# Mutating an antibody against an HPt domain

The target is an HPt domain-containing protein from Spiribacter.

Target sequence: MNADDFDKEAGLACVEGDEALYEAVLTVFHQQITEEFAELPAALRDGRDAPVARQVHTLKGSAGSVGAKRLEAAASAIDRRLKADQWPLEEALIDELDAALRSAAESLRPMI

Starting antibody Fv, numbered sequentially along each chain: VH: EVQLQQSGPVLVKPGASVKISCKASGYDPGFFVVHWVRQSNGKSLEWIGRILWVFGIISYKHNFKDKASLTVDKSSSTAYMELHSLTSEDSAVYYCARSKLFYWGQGTTLTVSS VL: QAVVTQESALTTSPGETVTLTCRSSTGDFKKDQRRNWVQEKPDHLFTGLIAGTKRKNPGVPARFSGSLIGDKAALTITGAQTEDEAIYFCALNRNPEWVFGGGTKLTVL

In silico complex, binder last:
């Protein structure tokens, strides 16, 4: 697991230090980012949509809970724009989200 | 301030089921573990199980595996514990707790009486 | 199967320092994340005080501290006050479960 993408200590704190629970959470998280959230960057480029904004907020929370700090930061930057009703989003924000999703998925792959 | 508000006291007959609620006070859905604990007859506390709020991952103490069912409803910020096939031995005060047991609900008194 | 043992009762006076102890039959409170202290006040009012040795619940008075004395977890109240009269539970984390002691009734006279 790549330390640049994941803060394991922060992730473990969210599950009260339970290593087995953390591994189970990481497995679910990997599935979320490779399936549910995989198309999120493309959906954000398509424009304003309330369900998409909810997905960004959920991704921010899920990333935070597992210690996925780069992905959390990328989702948070977009979440702030969406809550301020600022459209269209800067392409650089969407590009960073896409890169952070791919990097997190690759970082988790050896552990799955 | 973090608060956990539980549903009110319940009086039921043996064999019934009951669902106890635990509502977290207003913030984003947490990435926290919700624990369920009971205290029988003013005795020591007994851990029942836990649910991880965001992912719905559950662990039970072995003897509660067929007794309790834990769920969450993120839209209402509410955790639930359903207790099945109640007997008088299940009469207790039931609590939800989080953040390594720092924050507790006010308790839900369950009385199972024939 | 862990058993957590505490003093059943202690008596102290306002201004005194009192230490409550907690022992596990499986032995090891040395790991900081394995122990908590919880206070029960009248009418089933439960509040967590300390996790490990240093993580204090916000709002817990400075007079409460946690430590390790040998293989026992310890809760120290430095300068006890009358409102500290309560039952104190020690909890051992055996992931995924918590195992509680029987509680110590602290009387402040």
């Amino acid at each position: 697991m790549n330390a640049d993408d994941f803060d394991k200590e922060a992730g473990l704190a969210c599950v009260e230090g339970d290593e087995a629970l953390y591994e189970a959470v990481l497995t679910v998280f990997h599935q979320q980012i490779t399936e549910e959230f995989a198309e999120l960057p493309a959906a954000l480029r398509d424009g304003r949509d309330a369900p998409v904004a909810r997905q960004v907020h959920t991704l921010k929370g899920s990333a935070g809970s597992v210690g996925a700090k780069r992905l959390e930061a990328a989702a948070s930057a977009i979440d702030r724009r969406l809550k301020a009703d600022q459209w269209p989003l800067e392409e650089a924000l969407i590009d960073e989200l896409d890169a952070a999703l791919r990097s997190a998925a690759e970082s988790l792959r050896p552990m799955i | 301030e973090v608060q956990l508000q539980q549903s009110g006291p319940v009086l039921v007959k043996p064999g019934a089921s009951v669902k106890i609620s635990c509502k977290a006070s207003g913030y984003d859905p947490g990435f926290f573990v919700v624990h369920w604990v009971r205290q029988s007859n003013g005795k020591s506390l007994e851990w029942i199980g836990r649910i991880l709020w965001v992912f719905g991952i559950i662990s039970y103490k072995h003897n509660f595996k067929d007794k309790a069912s834990l769920t969450v409803d993120k839209s209402s910020s509410t955790a639930y514990m359903e207790l099945h096939s109640l007997t008088s031995e299940d009469s207790a005060v039931y609590y939800c707790a989080r953040s390594k047991l720092f924050y507790w609900g006010q308790g839900t008194t369950l009385t199972v009486s024939s | 199967q862990a058993v957590v043992t505490q003093e059943s009762a202690l008596t102290t006076s306002p201004g005194e320092t009192v230490t409550l102890t907690c022992r596990s039959s499986t032995g090891d409170f040395k790991k900081d994340q394995r122990r908590n202290w919880v206070q029960e006040k009248p009418d089933h009012l439960f509040t967590g005080l300390i996790a490990g040795t240093k993580r204090k619940n916000p709002g817990v008075p400075a007079r409460f501290s946690g430590s390790l004395i040998g293989d026992k977890a310890a809760l120290t109240i430095t300068g006890a006050q009358t409102e500290d009269e309560a039952i104190y539970f020690c909890a051992l984390n055996r992931n995924p479960e918590w195992v509680f002691g029987g509680g110590t009734k602290l009387t402040v006279l």

All the structures and outcomes here are computed predictions, and none has been measured experimentally.

## 1. Serine and glycine

What would you expect from heavy-chain Ile57→Ser with light-chain Asn95→Gly? Expect weaker binding, probably.

In the starting design, Ile57 rests against target Leu21, Ala24 and Val25, while Asn95 meets target Asp18. The mutant cannot be placed reliably on the target. Shortening both side chains may remove useful packing, but their effects cannot be separated. The starting design remains the running best.

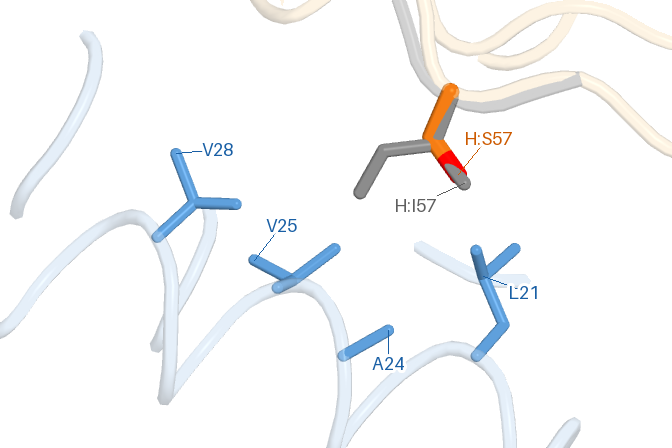
Heavy-chain Ile57→Ser, overlaid on the earlier pose, with the old side chain gray, the new one orange, and target Leu21, Ala24, Val25 and Val28 blue. Dashes in these pictures mark polar contacts in a single prediction; the text counts only contacts that most of the models share.

## 2. Serine, tryptophan and proline

Relative to the running best, is heavy-chain Phe31→Ser/Phe55→Trp/Ile57→Pro a tighter or a looser binder? Looser, by prediction, so it is set aside.

Phe31 has no lasting contact, but Phe55 sits against target Val25, Val28, Gln32, Ser62 and Val66. The mutant's pose is uncertain, so explanations are tentative: tryptophan may fit that patch poorly, and proline may bend the loop or sacrifice Ile57's packing.

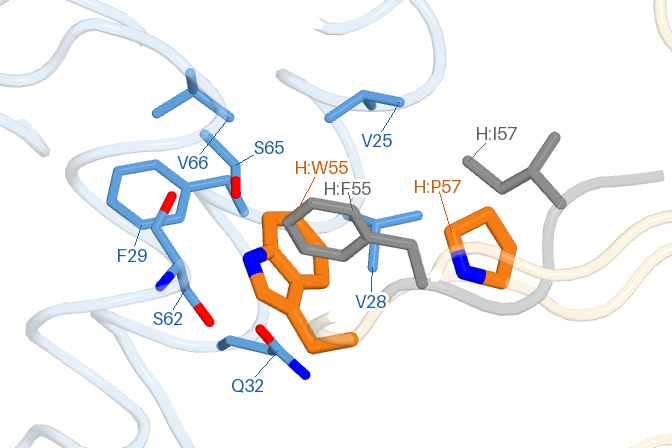
Heavy-chain Phe55→Trp/Ile57→Pro, with target residues including Val25, Val28, Phe29 and Val66.

## 3. Aspartate and leucine

Does heavy-chain Phe31→Asp with light-chain Asn93→Leu improve on the running best? No, predicted binding is on a par.

Neither original residue holds a steady contact, and nor does Asp31, while Leu93 only grazes target Glu16. Heavy-chain Lys100 gains a hydrogen bond to the backbone of target Ala13, but heavy-chain Val33 loses its packing against target Val15 and Glu16. These changes may cancel out. Neither mutation is kept.

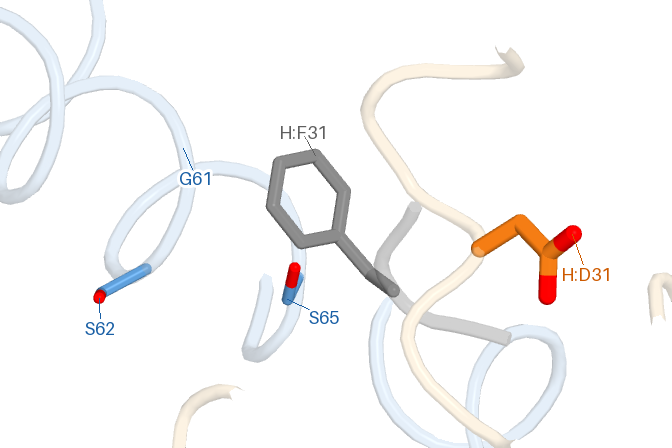
Heavy-chain Phe31→Asp, with target Gly61, Ser62 and Ser65.

## 4. Proline, leucine and serine

Would light-chain Arg35→Pro/Asn93→Leu/Pro96→Ser hurt the antibody's grip? No, it is predicted to improve it, making this the running best.

None of the original residues engages the target steadily. Now Leu93 lies against target Asp18 and Ser96 hydrogen-bonds to it, while Pro35 stays out of contact. Serine's hydroxyl offers a carboxylate something proline cannot, which plausibly contributes.

In the heavy chain, Arg50 gains a salt bridge to target Glu16 and Val54 meets target Ser62, although Val33 and Lys100 lose some packing.

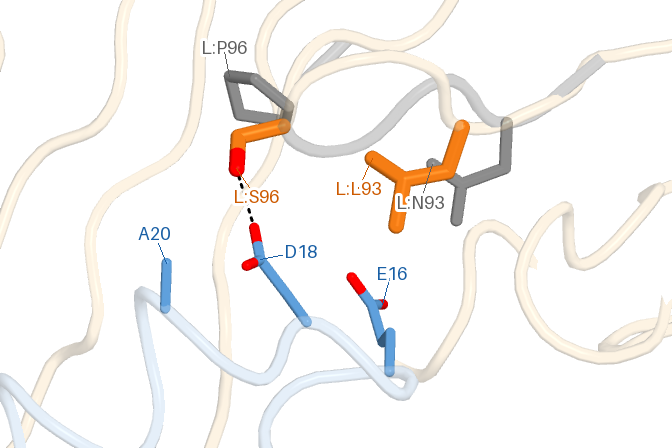
Light-chain Asn93→Leu/Pro96→Ser, with target Glu16, Asp18 and Ala20.

## 5. Isoleucine and lysine

What should happen with heavy-chain Asp28→Ile and light-chain Arg34→Lys? Expect binding to weaken, so both are dropped.

Heavy-chain position 28 has no stable contact either way. Arg34 brushes target Glu16 and Gly17, whereas Lys34 does not, and heavy-chain Phe55 loses its packing against target Val28. These small losses may matter, as might an indirect effect of Ile28 on its loop.

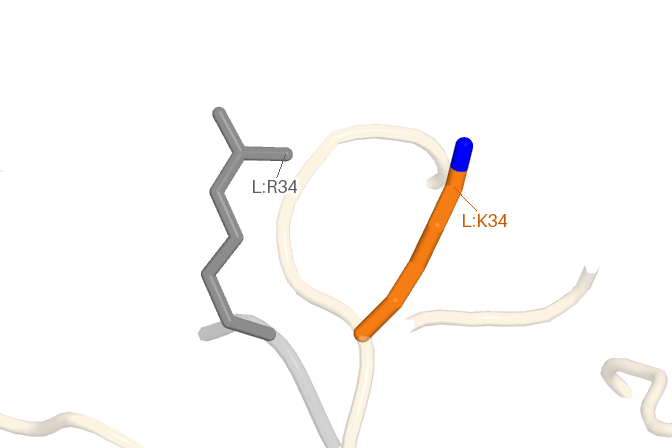
Light-chain Arg34→Lys, with the earlier antibody overlaid on the new pose and no target residue near enough to show.

## 6. Leucine and serine

Is heavy-chain Val33→Leu/Lys100→Ser tighter or looser than the running best? Tighter, as modelled, and both mutations carry forward.

Val33 only skims target Cys14 and Glu16, but the longer Leu33 settles against Glu16. Ser100 keeps lysine's backbone hydrogen bond to that glutamate, so the bond evidently needs no positive side chain. Heavy-chain His35 also gains packing against Glu16, while heavy-chain Arg50 loses its salt bridge there. A closer fit around the glutamate may outweigh the lost charge pair.

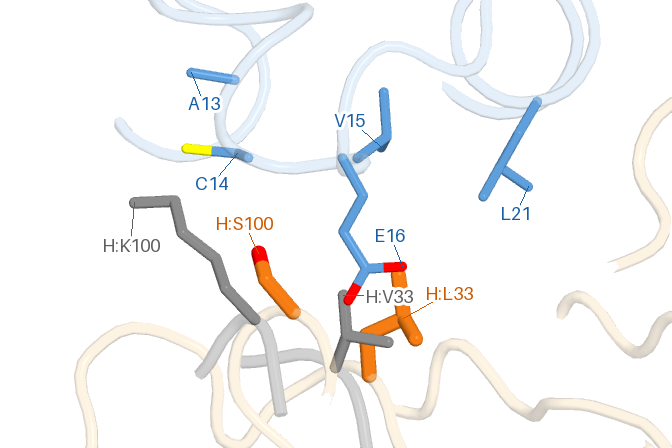
Heavy-chain Val33→Leu/Lys100→Ser, with target Ala13, Cys14, Val15, Glu16 and Leu21.

## 7. Isoleucine, valine and glutamine

Compared with the running best, does heavy-chain Val54→Ile with light-chain Phe29→Val/Arg34→Gln bind better? Yes, computed binding improves, and all three are kept.

Val54 has glancing contact with target Gln32 and Ser62, while the larger Ile54 packs against Ser62. In the running best, Arg34 hydrogen-bonds to the backbone of target Glu16 and rests on Gly17. Gln34 gives up that bond but lies against both residues. Light-chain position 29 stays out of contact. Better packing is a reasonable explanation, though no single mutation can claim it.

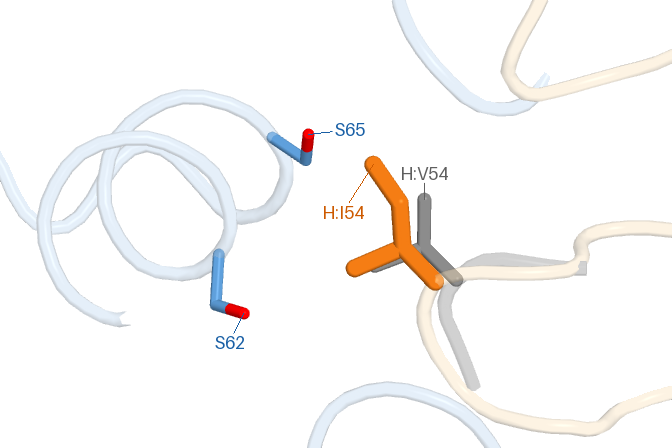
Heavy-chain Val54→Ile, with target Ser62 and Ser65.

## 8. Leucine, alanine and threonine

Would heavy-chain Phe32→Leu/Phe55→Ala with light-chain Gln34→Thr loosen the antibody's hold? Yes, predicted binding is far weaker, and the running best stands.

By now Phe55 spans target Val25, Val28, Phe29, Gln32, Ser62, Ser65 and Val66. Alanine reaches only Val28. Leu32 also loses Phe32's contact with target Cys14, and Thr34 keeps target Gly17 but loses Glu16. Removing the ring from a broad, largely nonpolar patch is probably the main cost, although it is not tested alone.

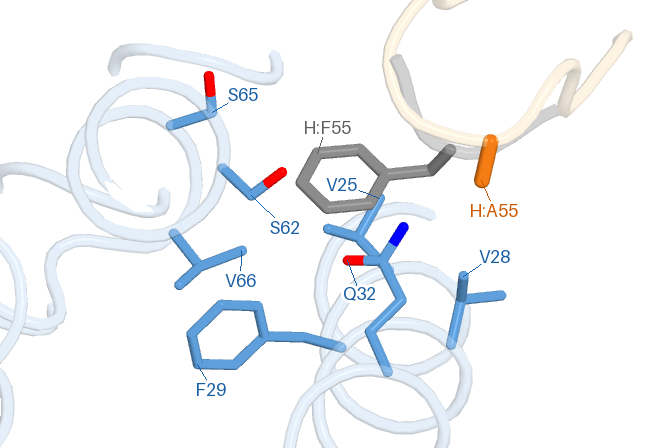
Heavy-chain Phe55→Ala, with target residues including Val25, Val28, Phe29 and Val66.

## 9. Aspartate, arginine and threonine

What would you expect from heavy-chain Phe55→Asp/Ser100→Arg with light-chain Ser96→Thr? Expect much weaker binding, so none is retained.

Asp55 abandons the ring's patch and merely brushes target Ala24, perhaps because burying a charge among valines is costly. Arg100 meets target Ala13 but loses the backbone hydrogen bond to target Glu16. Thr96 loses the bond to target Asp18 despite keeping a hydroxyl.

The whole pose shifts, which makes individual effects hard to assign. New contacts from heavy-chain Tyr27 and Pro29 to target His57, Thr58 and Gly61 apparently cannot compensate.

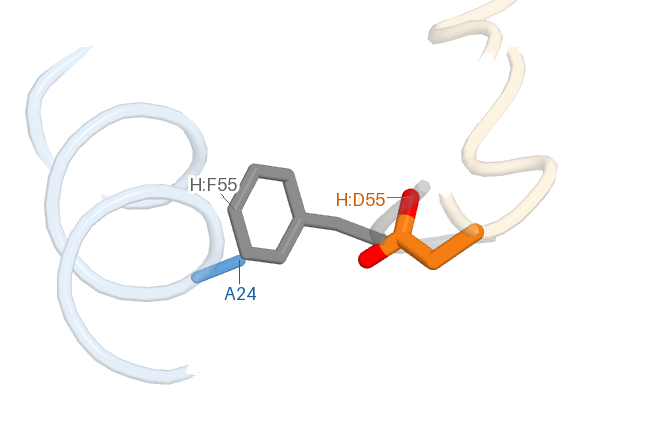
Heavy-chain Phe55→Asp near target Ala24, with the earlier antibody overlaid on the new pose.

## 10. Phenylalanine, valine and arginine

Against the running best, is heavy-chain Leu52→Phe/Ile57→Val/Ser99→Arg tighter or looser? Neither: predicted affinity is about the same, and the mutant is not adopted.

Phe52 trades leucine's contact with target Leu21 for Val15, Val25 and Ser65. Val57 retains target Leu21 and Val25 but loses Ala24 and Val28. Position 99 grazes target Glu16 either way. With neighboring contacts also rearranging, the packing seems redistributed without net benefit.

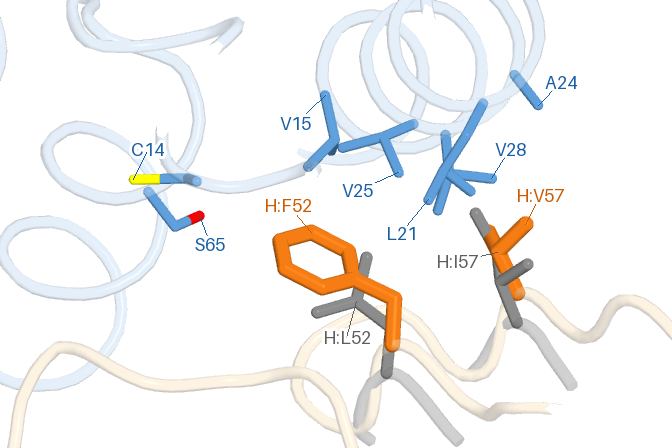
Heavy-chain Leu52→Phe/Ile57→Val, with target residues including Val15, Leu21, Val25 and Ser65.

## 11. Glycine and proline

Does heavy-chain Phe32→Gly/Trp53→Pro improve on the running best? Yes, modelled binding improves, and this mutant takes its place.

Gly32 gives up Phe32's contact with target Cys14, and position 53 has no steady contact before or after. The gains appear next door, where heavy-chain Leu33 adds target Val15 and heavy-chain Ile54 adds target Gly61. Glycine frees a backbone and proline restricts it, so together they may reshape the loops to seat those neighbors better.

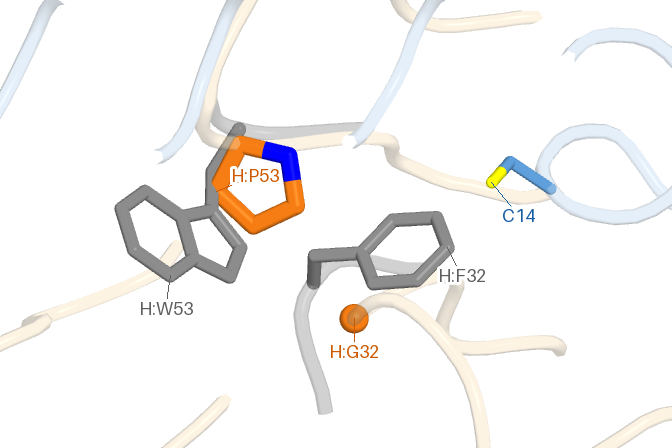
Heavy-chain Phe32→Gly/Trp53→Pro, with target Cys14.

## 12. Methionine, glutamate and asparagine

Would heavy-chain Leu33→Met/Leu52→Glu/Phe55→Asn hurt the grip? Yes, it is predicted to weaken it greatly, so the mutant is discarded.

Met33 preserves leucine's contacts with target Val15, Glu16 and Leu21. Glu52 loses faint contacts with target Val15 and Val25. Asn55 keeps target Val25 and hydrogen-bonds to Ser65, but surrenders the rest of the ring's patch. Heavy-chain Ile54 also exchanges target Gly61 for Ser65. The new hydrogen bond seems a poor substitute for broad aromatic packing.

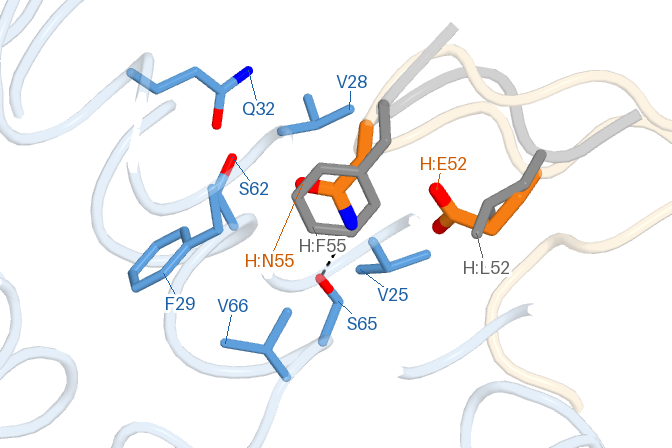
Heavy-chain Leu52→Glu/Phe55→Asn, with target residues including Val25, Phe29, Ser65 and Val66.

## 13. Isoleucine, alanine and phenylalanine

What should follow from heavy-chain Pro29→Ile/Ser99→Ala with light-chain Asn57→Phe? Expect roughly unchanged binding.

None of the original residues has a lasting contact, and among the replacements only Ala99 skims target Glu16. Nonpolar side chains presumably add little when they hardly reach the target. The running best stays.

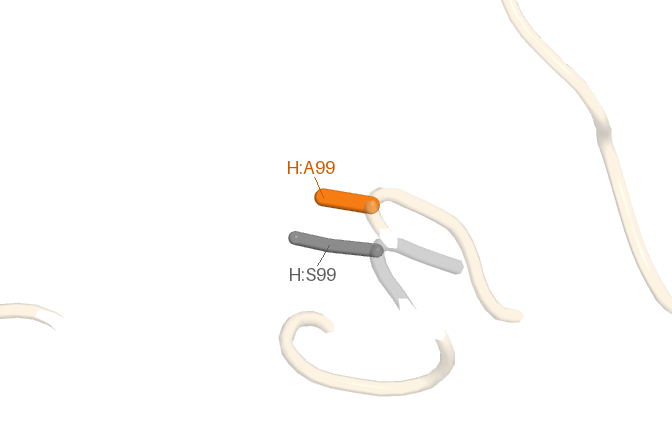
Heavy-chain Ser99→Ala, with no target residue close enough to draw.

## 14. Asparagine and arginine

Is heavy-chain Gly56→Asn/Phe102→Arg tighter or looser than the running best? Neither, as computed affinity roughly matches.

Both positions lack steady target contacts before and after, which may explain why such different chemistry is tolerated. Neither mutation is carried forward.

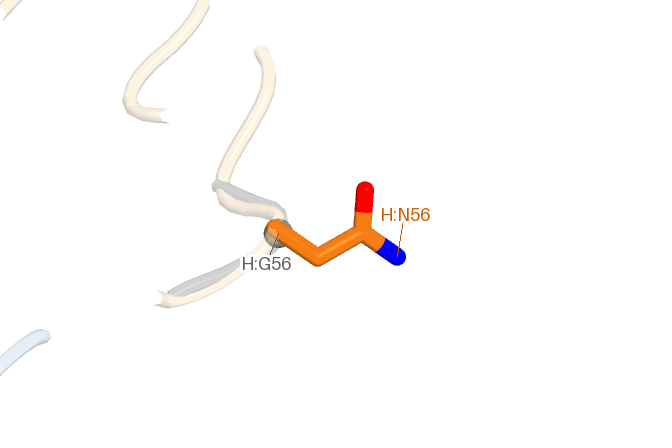
Heavy-chain Gly56→Asn, with no target residue within drawing range.

## 15. Asparagines and serine

Does heavy-chain Gly30→Asn/Gly56→Asn with light-chain Lys54→Ser bind better than the running best? No, predicted binding is comparable, and nothing is kept.

Asn30 picks up light contact with target Gly61 and Ser65, apparently too little to matter. The other two positions remain out of contact.

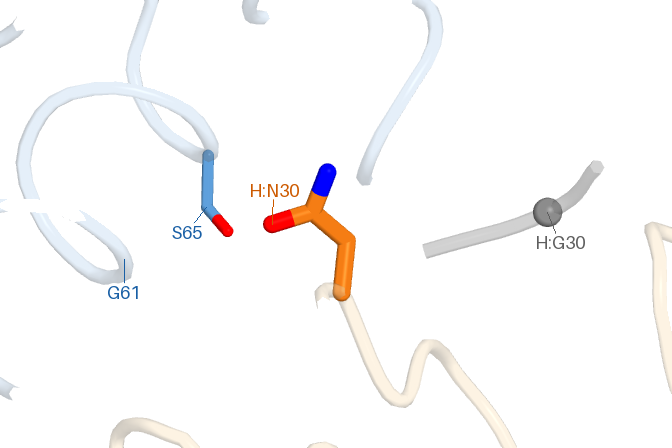
Heavy-chain Gly30→Asn near target Gly61 and Ser65, with the earlier antibody overlaid on the new pose.

## 16. Methionines and histidine

Would heavy-chain Phe55→Met/Ile57→Met with light-chain Trp98→His hurt the antibody's hold? Yes, binding is expected to weaken, so the running best stands.

Met55 retains target Val25, Phe29 and Ser62 but loses Val28, Gln32, Ser65 and Val66. Met57 keeps target Ala24 and Val25 but loses Leu21 and Val28. His98 loses a faint contact with target Glu16, while heavy-chain Ile54 gains target Ser65. Methionine is nonpolar but flexible, so the result suggests that shape matters alongside hydrophobicity.

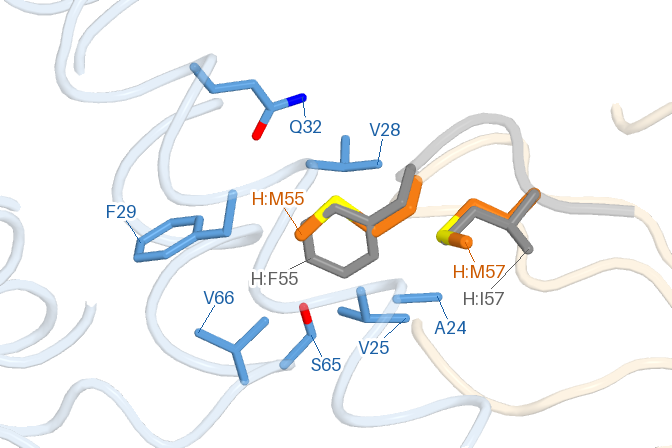
Heavy-chain Phe55→Met/Ile57→Met, with target residues including Ala24, Val25, Val28 and Phe29.

## What this target wants

The best design overall is mutant 11, which has a confidently modelled interface and is predicted to bind far better than the start. It carries heavy-chain Phe32→Gly/Val33→Leu/Trp53→Pro/Val54→Ile/Lys100→Ser and light-chain Phe29→Val/Arg34→Gln/Arg35→Pro/Asn93→Leu/Pro96→Ser.

Final sequence: VH: EVQLQQSGPVLVKPGASVKISCKASGYDPGFGLVHWVRQSNGKSLEWIGRILPIFGIISYKHNFKDKASLTVDKSSSTAYMELHSLTSEDSAVYYCARSSLFYWGQGTTLTVSS VL: QAVVTQESALTTSPGETVTLTCRSSTGDVKKDQQPNWVQEKPDHLFTGLIAGTKRKNPGVPARFSGSLIGDKAALTITGAQTEDEAIYFCALLRNSEWVFGGGTKLTVL

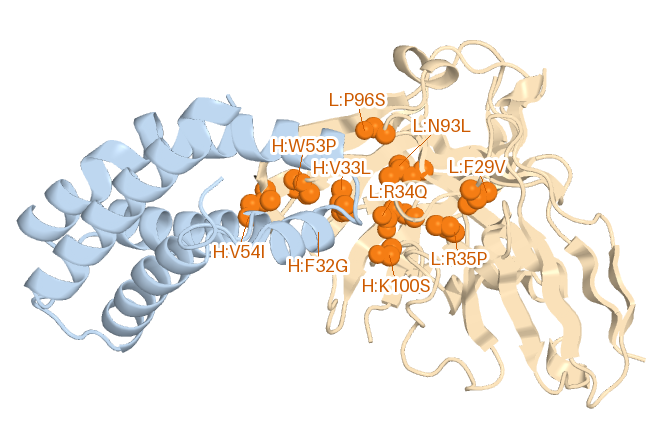
The final complex, with the target pale blue, the antibody pale orange and side chains that differ from the start as orange spheres.

On the target's helices, the predictions favor well-fitted nonpolar side chains from the heavy chain. Phe55 covers the patch around target Val25, Val28, Phe29 and Val66. Ile57 covers target Leu21, Ala24, Val25 and Val28, and Ile54 meets target Gly61 and Ser62.

At the target's acidic loop, they favor hydrogen bonds backed by close packing. Target Glu16 bonds to heavy-chain His35 and, through a backbone hydrogen bond, to heavy-chain Ser100, with heavy-chain Leu33 and light-chain Gln34 alongside. Target Asp18 takes a salt bridge from heavy-chain Arg50, a hydrogen bond from light-chain Ser96 and packing from light-chain Leu93. Heavy-chain Gly32 and Pro53 are favored as a pair, possibly for loop shape.

Because the mutations come in groups, these preferences are inferences. The clearest is to avoid replacing heavy-chain Phe55: every mutant that does so is predicted to bind worse, and those with a small, polar or charged replacement far worse. The predictions also discourage giving up heavy-chain Ile57's packing without compensation, and offer little reward for mutations that neither reach the target nor improve a neighbor's fit.